# A minibinder against the strand edge of ribosomal protein bL21m

The binder covers a surface formed by an exposed β-strand, the loops at either end of it and a neighbouring helix. This surface belongs to the large ribosomal subunit protein bL21m from Piptocephalidaceae, and the sequence shown may be one domain of that protein.

Target sequence: MSSSSSSLPADIQEAAQLLREQKNHYAVIEIMGRSFLVTKNDIVVVDHLRHAQVGDILEFDRIREIGSMDYTLYGKPVVDPRMVRVRATVIEEPKSSEIIKIKFKKRKNYHRRLRYRHHYTLLRISEVEMLPAN

Starting binder, 80 residues: QRRRRRRIREVEELAEREAERLIEELKSLGVKEVRLEDIFIFEGNEGGRSRFRVIIILYVRDKGKSSPLVFVFTVDPDVQ

Here is the predicted structure of the unmutated complex.
């Protein structure tokens, strides 16, 4: 990698070309330890991403596989990022209904209310594609 | 999809064992610095039958010069 750019073995480049010539692609991406099978325009719900805002474009670096009708390339553990691109747009950051947990003990000083809501990020998959050889 | 997931898992395990075997064989032949660099698994369907091409890349350093050593083999899903 550091010595020469795009020096993937010929066998890998040949396989990538077969997959690139396919019309529609899917990917299995990994986000915060969970796997998602995605195609273009899918919506994915994940735990809230603290460093992302609505409108941001995210590019995923952990893609476990990318495939098509006839061909699939599997990573071990992930596909070489030089070969694949999966991007998504942050479209919404919803919160669940408020959950109130009340700790009720015999002593009144333990009468505490815990209030929380689960916070999510919704992602619209905008690109699932094989990158060109150069 | 459940059967496909089981088959790819078997191919991944085979690829890992082959990588380990290749590394051990090279070490027994006197290669001192060899390790697994990467494994690529490519699945194709031909006539409704899946075939896997496994590409193992080893890092080998000999006399201060490093280079990849590439092994390619095909796995038929119903054959070991």
């Amino acid at each position: 990698m550091s010595s020469s750019s795009s020096s993937l073995p010929a066998d890998i480049q040949e396989a990538a070309q077969l997959l690139r010539e396919q019309k529609n692609h899917y990917a299995v991406i990994e986000i915060m330890g969970r796997s998602f099978l995605v195609t273009k325009n899918d919506i994915v719900v994940v735990d809230h991403l603290r460093h992302a805002q609505v409108g941001d474009i995210l590019e995923f670096d952990r893609i476990r596989e990318i495939g098509s009708m006839d061909y699939t390339l599997y990573g071990k553990p992930v596909v070489d990022p030089r070969m694949v691109r999966v991007r998504a747009t942050v479209i919404e950051e919803p919160k669940s209904s408020e959950i109130i947990k009340i700790k009720f003990k015999k002593r009144k000083n333990y009468h505490r209310r815990l209030r929380y809501r689960h916070h999510y990020t919704l992602l619209r998959i905008s690109e699932v594609e094989m990158l060109p050889a150069n | 999809q459940r059967r496909r997931r089981r088959r790819i898992r078997e191919v991944e395990e085979l690829a890992e064992r082959e990588a380990e075997r290749l590394i051990e064989e090279l070490k027994s032949l006197g290669v001192k610095e060899v390790r697994l660099e990467d494994i690529f698994i490519f699945e194709g369907n031909e006539g409704g039958r899946s075939r896997f091409r496994v590409i193992i890349i080893l890092y080998v350093r000999d006399k201060g010069k490093s280079s990849p050593l590439v092994f390619v083999f095909t796995v038929d899903p119903d054959v070991q």

The binder's first strand pairs with the target backbone at Asp70, Thr72 and Tyr74. Its helix lies against target Tyr74 and Lys76, while its second and third strands cover target Pro9, Asp11, Ile12 and Glu14. All structures and binding effects described here, however plausible, are computed rather than measured. Each step mutates the parent sequence, meaning the best design up to that point.

## The helix and the paired strand

Step 1 makes E12F in the binder helix, where Glu12 rests against target Lys76. According to the prediction, the binder is no better or worse at holding the target. Phe12 touches both Tyr74 and Lys76 of the target, and binder Phe42 now reaches target Leu19. The added contact may only offset the loss of a negative charge near the lysine. The parent sequence stays as it is.

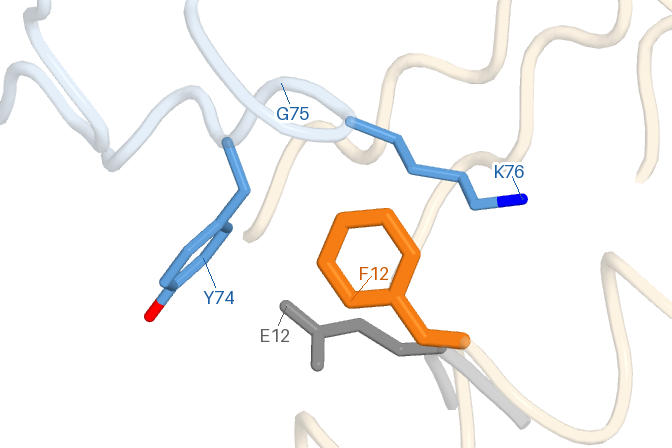
E12F beside target Tyr74, Gly75 and Lys76, with the old side chain in gray, the new one in orange and target residues in blue. Only one of the repeated predictions is pictured each time, with dashes for its possible hydrogen bonds; the text goes by what most predictions agree on, which may be fewer bonds.

Step 2 combines I8V, F42N and E43R. Binder Ile8 touches target Tyr74, and Phe42 sits among target Ala15, Leu18, Tyr71 and Leu73. Binder Glu43 pairs with the backbone of target Thr72 and hydrogen-bonds to Tyr74. Relative to the parent sequence, predicted binding deteriorates sharply, and the set is dropped. No reliable bound arrangement emerges. A polar asparagine in a hydrophobic patch is a plausible cause, although the three effects cannot be separated.

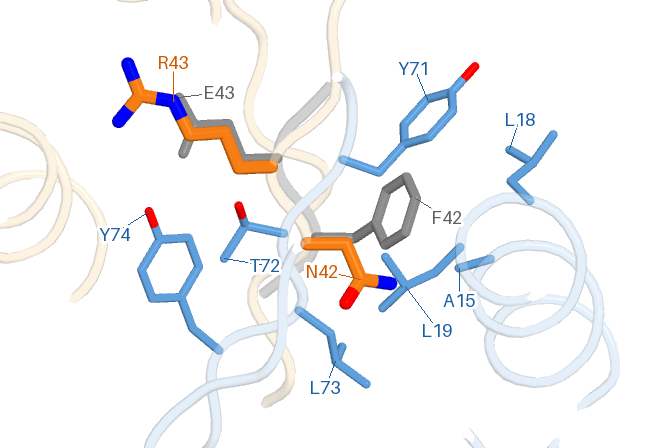
F42N and E43R overlaid on the parent's pose, with target residues including Ala15, Leu18, Tyr71 and Tyr74.

Step 3 introduces E16Q, I41V and I57H. Binder Glu16 forms a salt bridge with target Lys76, Ile41 pairs with and leans on target Tyr74, and Ile57 covers target Pro9. According to the structural model, the combination greatly decreases binding, so it is not kept. The binder cannot be placed with confidence, perhaps because it gives up a charge pair and hydrophobic surface at once.

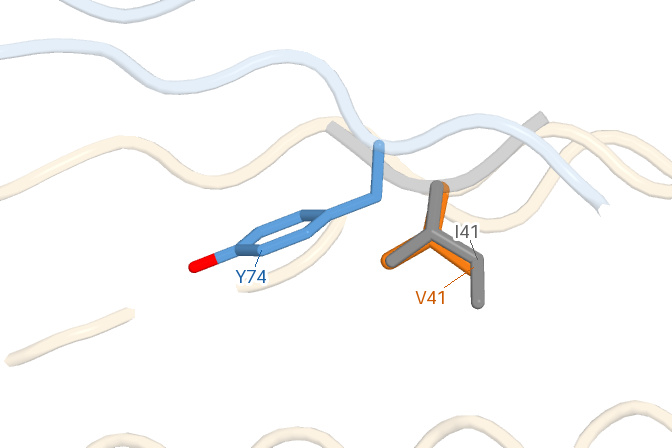
I41V next to target Tyr74.

Step 4 tests I41E, E43L and V72A. Binder Ile41 and Glu43 both contact target Tyr74, while binder Val72, on the third strand, touches target Asp11. The expectation is that these mutations weaken binding severely, and they are discarded. The complex has no dependable geometry. Swapping the charged and nonpolar side chains around the tyrosine may be responsible, but the smaller alanine could also contribute.

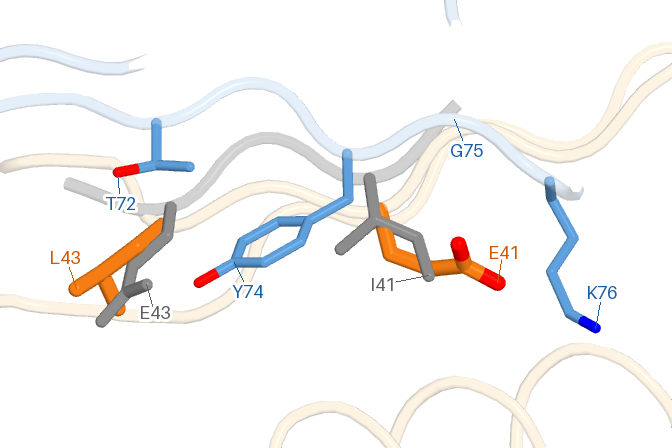
I41E and E43L superimposed on the parent's pose, near target Thr72, Tyr74, Gly75 and Lys76.

Step 5 makes F40E, replacing a binder ring that lies against target Ile12 and Asp80. The prediction is that the binder becomes far worse at holding the target, and Phe40 stays. No convincing docked structure is found. Glutamate probably removes the nonpolar cover from Ile12 while bringing a negative charge close to Asp80.

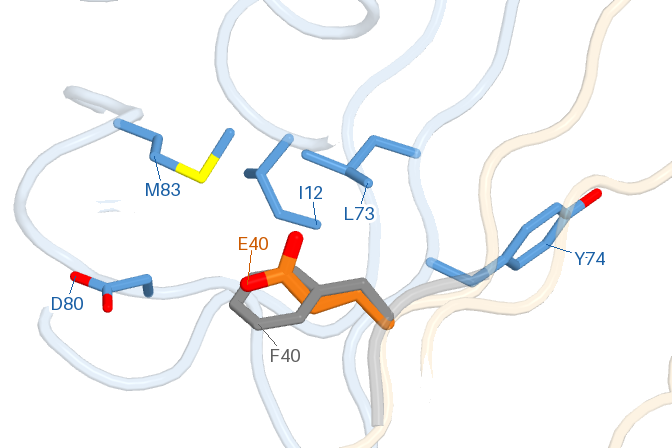
F40E laid onto the parent's pose, among target Ile12, Leu73, Tyr74, Asp80 and Met83.

Step 6 places R5F in the binder helix, where Arg5 has no lasting contact with the target. Compared with the parent sequence, computed binding is essentially unchanged. The phenylalanine finds no steady partner either, which likely explains why such a different side chain matters so little. It is not carried forward.

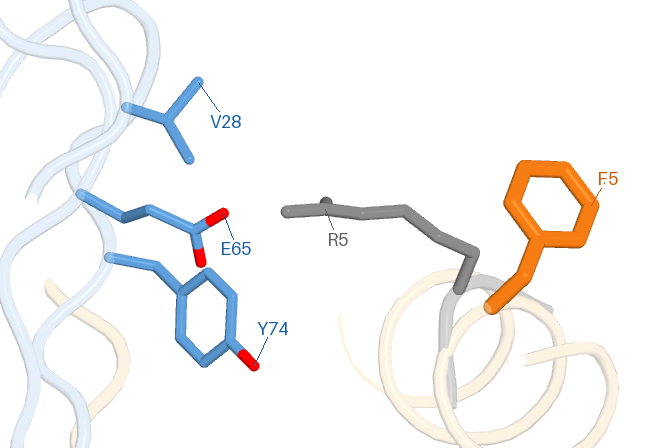
R5F with target Val28, Glu65 and Tyr74.

## The sheet and the target residues around it

Step 7 brings together E12R, G44V and V70E. Binder Glu12 touches target Lys76, Gly44 only grazes target Asp70 and Tyr71, and binder Val70 rests on target Pro9. In the structural model, the set strongly decreases binding and is rejected. Without a trustworthy pose, the cause remains open. Arginine may repel Lys76, and glutamate may be a poor partner for the nonpolar proline ring.

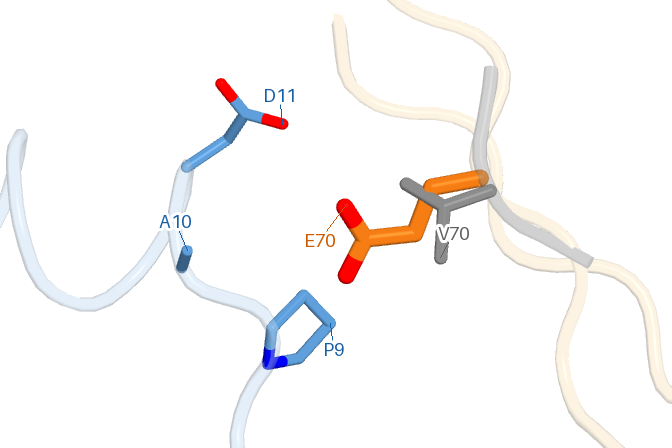
V70E overlaid on the parent's pose, beside target Pro9, Ala10 and Asp11.

Step 8 makes F40Y, adding a hydroxyl to the binder ring that contacts target Ile12 and Asp80. The mutation is expected to strengthen binding greatly, and it enters the parent sequence. Tyr40 keeps the Ile12 contact, meets target Leu73, Gly75, Val79 and Met83, and hydrogen-bonds to the Asp80 backbone. The hydroxyl probably anchors the ring in this largely nonpolar pocket. Elsewhere, binder Phe42 gains contact with target Thr72 and Arg53 forms a salt bridge with target Asp11, while Glu43 loses its packing against target Tyr74.

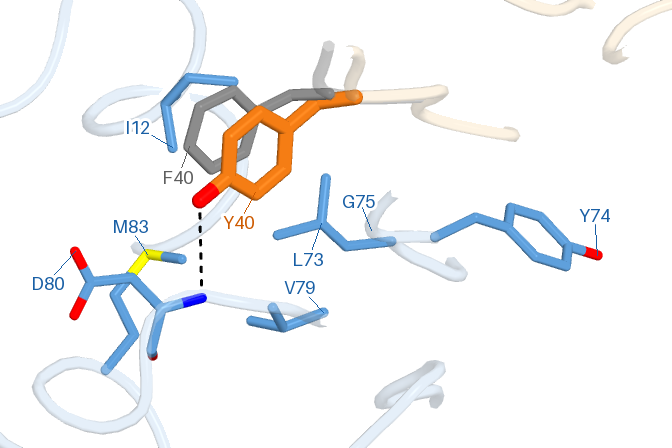
F40Y among target residues including Ile12, Leu73, Val79, Asp80 and Met83.

Step 9 tries Y40M, replacing the tyrosine that fills this pocket and bonds to target Asp80. According to the prediction, the binder holds the target much less well, so Tyr40 is retained. Methionine touches only target Ile12 and Met83. The contacts just gained by binder Phe42 and Arg53 disappear, and binder Asp38 sits near the like charge of Asp80. Hydrophobicity alone seems insufficient here, as methionine offers neither a rigid ring nor a hydroxyl.

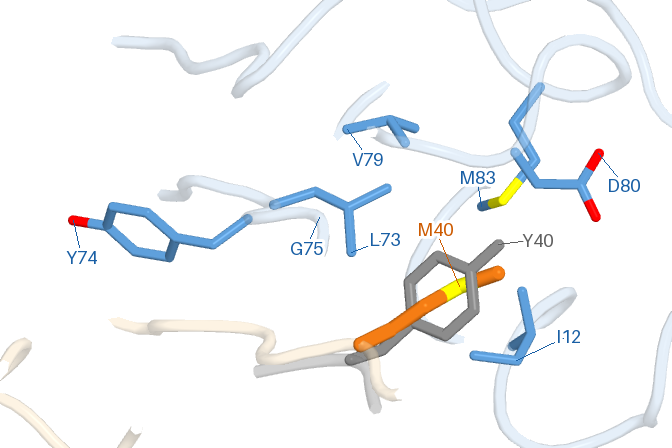
Y40M with target residues including Ile12, Val79, Asp80 and Met83.

Step 10 introduces I41K, where binder Ile41 pairs with the backbone of target Tyr74 and packs against that residue. Relative to the parent sequence, modelled binding deteriorates, and the mutation is dropped. Lysine preserves both interactions and adds a hydrogen bond to the target Gly75 backbone. Binder Tyr40 loses its contact with Gly75, while Phe42 gains one with target Leu19. The new bond probably does not repay the cost of replacing a strand-favoring, nonpolar residue with a flexible, charged one.

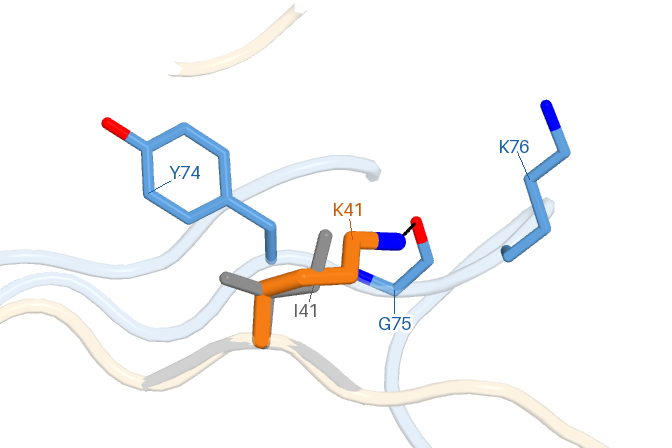
I41K alongside target Tyr74, Gly75 and Lys76.

Step 11 makes F71Y on the binder's third strand, where Phe71 forms no persistent target contact. The structural model indicates that binding is largely unaffected. The new tyrosine also stays clear of the target, so its hydroxyl presumably has nothing to engage across the interface. The parent sequence keeps phenylalanine.

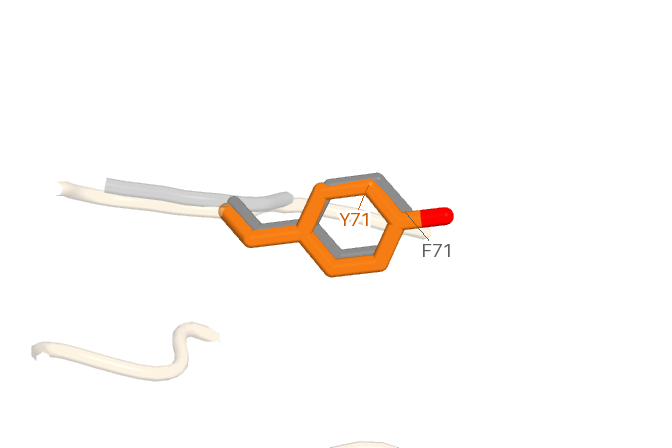
F71Y in the binder, with no target residue near enough to be drawn.

## The first strand along target residues 68 to 74

Step 12 shortens a binder side chain with E43D. Glu43 pairs with the backbone of target Thr72 and hydrogen-bonds to target Tyr74. The expected effect is weaker binding, and the mutation is not adopted. Aspartate keeps the backbone pairing but loses the bond to Tyr74. Since the charge is the same, reach appears to be what matters.

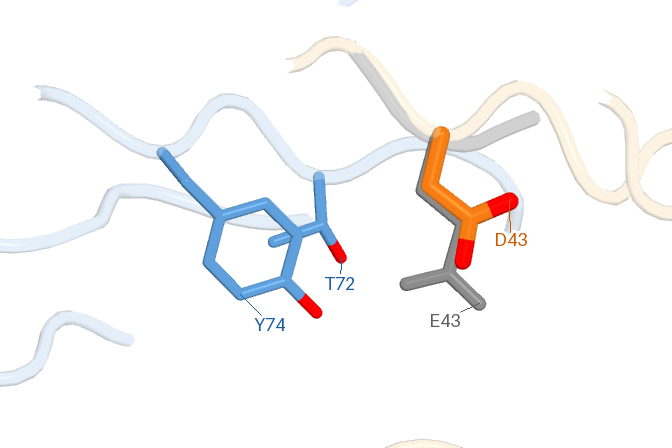
E43D facing target Thr72 and Tyr74.

Step 13 tests N45R, where binder Asn45 meets the target only through backbone pairing with Asp70. The prediction has the binder holding the target better, and Arg45 joins the parent sequence. Arginine keeps that pairing and lies against target Asp70 and Tyr71. It also hydrogen-bonds to target Thr72 and to the backbone of Ser68, Met69 and Tyr71. Its long side chain, tipped with hydrogen-bond donors, seems well suited to the carbonyl groups along this loop.

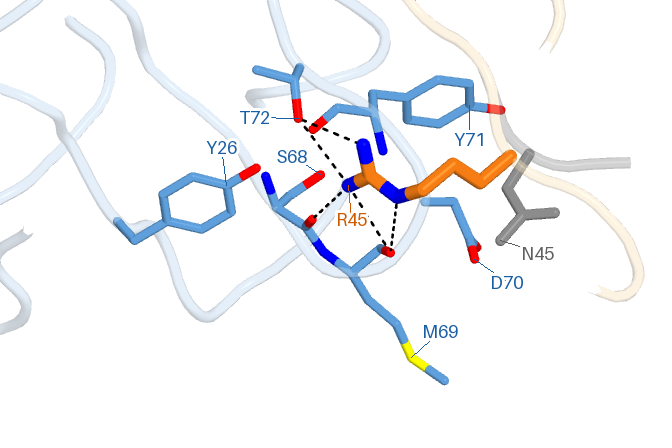
N45R with target Tyr26 and the stretch from Ser68 to Thr72.

Step 14 makes E43H, again replacing the binder glutamate that bonds to target Thr72 and Tyr74. Against the parent sequence, predicted binding declines, so Glu43 remains. Histidine retains only the backbone pairing with Thr72. Nearby, binder Arg45 loses its bonds to target Ser68 and Met69 and its packing against Asp70. This suggests that glutamate both engages Tyr74 and helps to position the arginine.

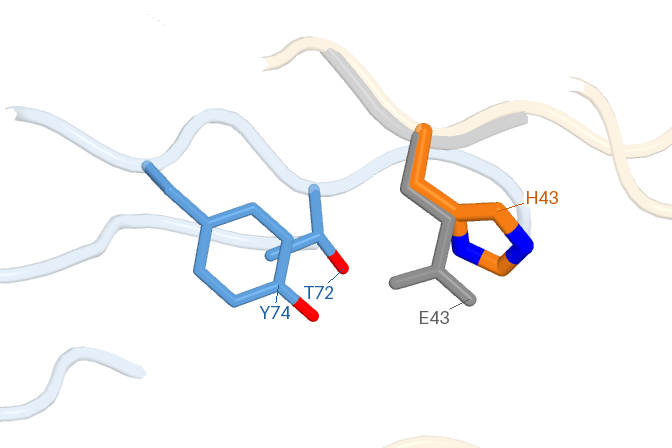
E43H beside target Thr72 and Tyr74.

Step 15 combines F42D, E43W and R53N. Binder Phe42 contacts target Ala15, Leu18 and Tyr71 through Leu73. Glu43 bonds to target Thr72 and Tyr74, and Arg53 forms salt bridges with target Asp11 and Glu14. According to the structural model, binding decreases steeply, and the set is discarded. The binder's placement becomes uncertain. Burying an aspartate, losing the glutamate's hydrogen bond and removing the salt bridges could each do harm.

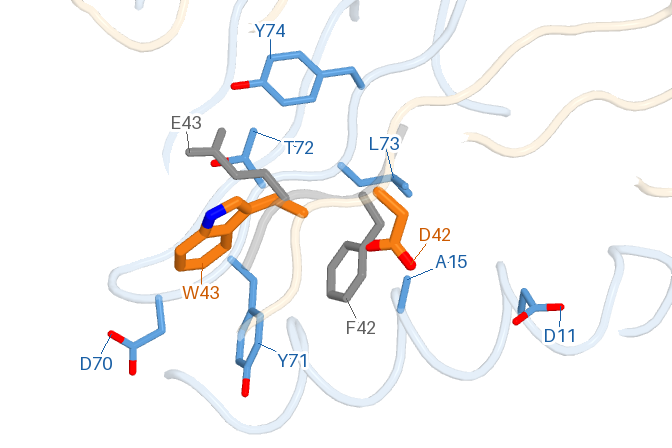
F42D and E43W superimposed on the parent's pose, with target Asp11, Ala15 and Asp70 through Tyr74.

Step 16 makes F42L alone, at the binder ring lodged between the target's helix and strand. This is expected to leave binding about the same. Leucine still touches target Ala15, Tyr71 and Leu73, though no longer Leu18 or Thr72, and binder Arg53 loses its salt bridge to target Asp11. A sizeable aliphatic side chain apparently covers enough of this patch to stand in for the ring. With no clear gain, Phe42 stays.

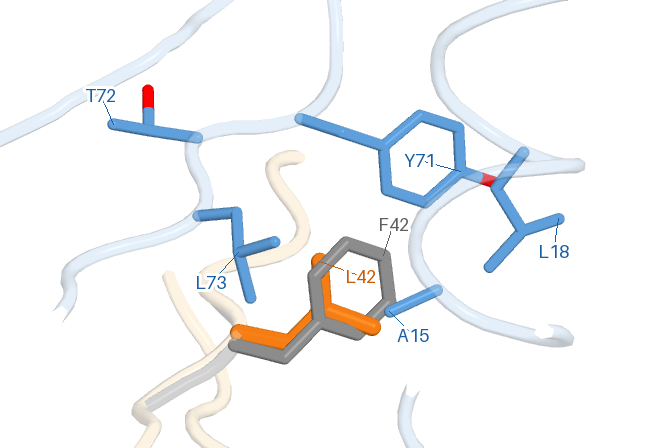
F42L among target Ala15, Leu18, Tyr71, Thr72 and Leu73.

## The helix and the ends of the first strand

Step 17 reverses a charge with E24R, at a binder helix position that has no stable target contact. By the prediction, the binder holds the target about as well as before. Arg24 makes no regular contact either, and is probably too distant for its charge to matter. The mutation is left out.

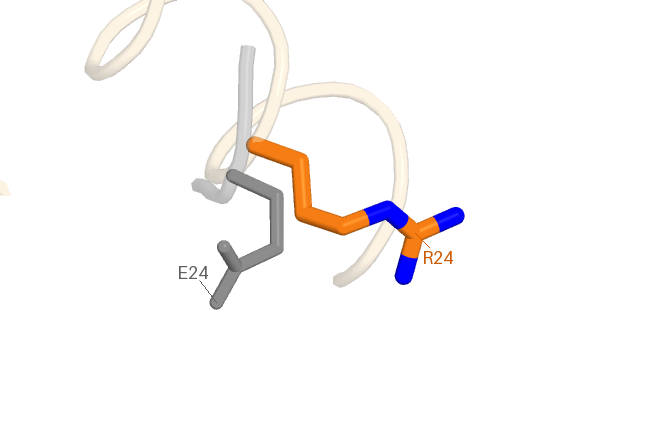
E24R in the binder, with no target residue close enough to show.

Step 18 introduces E12F, D38S and G44V. In the current parent sequence, binder Glu12 has no steady partner, Asp38 just brushes target Lys76, and Gly44 lightly meets target Asp70 and Tyr71. Relative to that parent, computed binding improves, and all three mutations are carried forward.

Phe12 lies against target Tyr74 and Lys76, Val44 packs against target Tyr71, and Ser38 only skims target Lys76 and Pro77. Binder Arg53 gains packing with target Asp11, whereas Ile39 and Phe42 lose theirs with target Lys76 and Thr72, respectively. Valine may stiffen the strand as well as cover the tyrosine, and serine removes a negative charge in the vicinity of target Asp80. E12F alone makes little difference in step 1, but that is on a different parent, and no single mutation can be credited here.

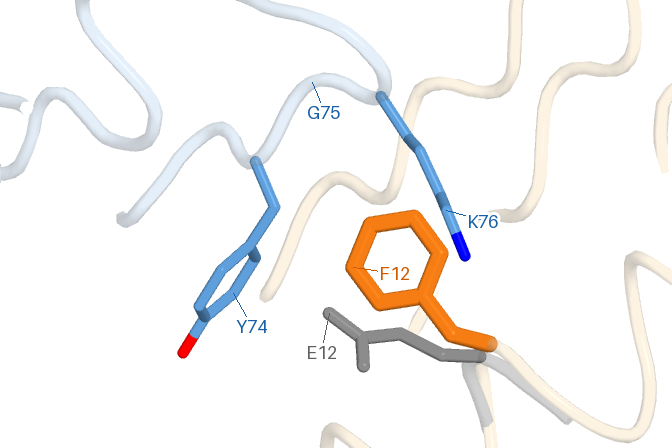
E12F next to target Tyr74, Gly75 and Lys76.

Step 19 makes E46K on the binder's first strand, where Glu46 does not consistently touch the target. The structural model shows binding to be more or less unaffected. Lysine likewise finds no partner, which suggests that this side chain lies outside the interface. The mutation is not kept.

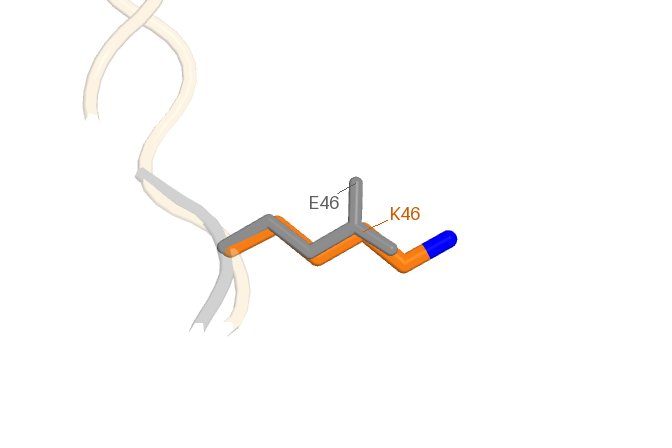
E46K in the binder, with no target residue within drawing range.

## The interface as a whole

The best design is the one from step 18. It carries E12F, D38S, F40Y, G44V and N45R, has a confidently modelled interface, and is predicted to bind far better than the starting binder.

Final sequence: QRRRRRRIREVFELAEREAERLIEELKSLGVKEVRLESIYIFEVREGGRSRFRVIIILYVRDKGKSSPLVFVFTVDPDVQ

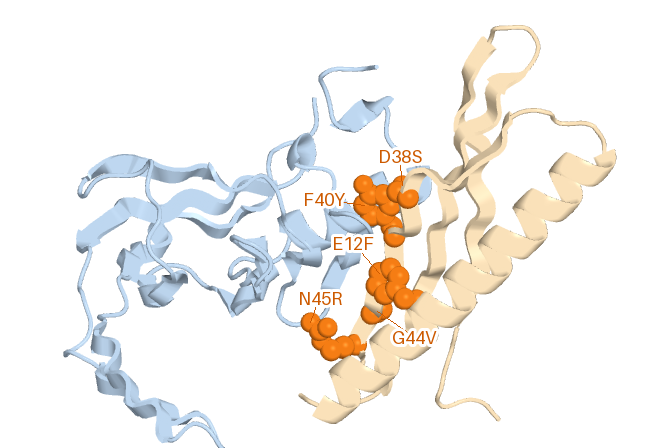
The final complex, with the target in pale blue, the binder in pale orange and the side chains that differ from the start as orange spheres.

The predictions favor a binder strand that pairs with the target backbone from Asp70 to Lys76 and places suitable side chains on both faces. At binder position 40 they favor tyrosine, whose ring fills the pocket by target Ile12 while its hydroxyl reaches the Asp80 backbone. Position 41 does best with a nonpolar isoleucine against target Tyr74, and position 42 accepts phenylalanine or leucine between the target's helix and strand. Position 43 prefers glutamate, long enough to bond to Tyr74, and position 45 prefers arginine, which engages the loop from target Ser68 onward.

Phe12, Ser38 and Val44 in the binder are favored as a group. Around them, the modelled interface keeps binder Arg4 bonded to target Tyr26, Thr72 and Tyr74, Glu16 paired with target Lys76, Arg53 paired with target Asp11 and Glu14, and nonpolar residues over target Pro9. None of these supporting contacts is tested alone.

The predictions disfavor glutamate or methionine at binder position 40, lysine at 41, and aspartate or histidine at 43. Polar residues at 42 also look risky, although that evidence comes only from combined mutations. Changes at positions with little target contact, such as 24, 46 and 71, bring no predicted benefit.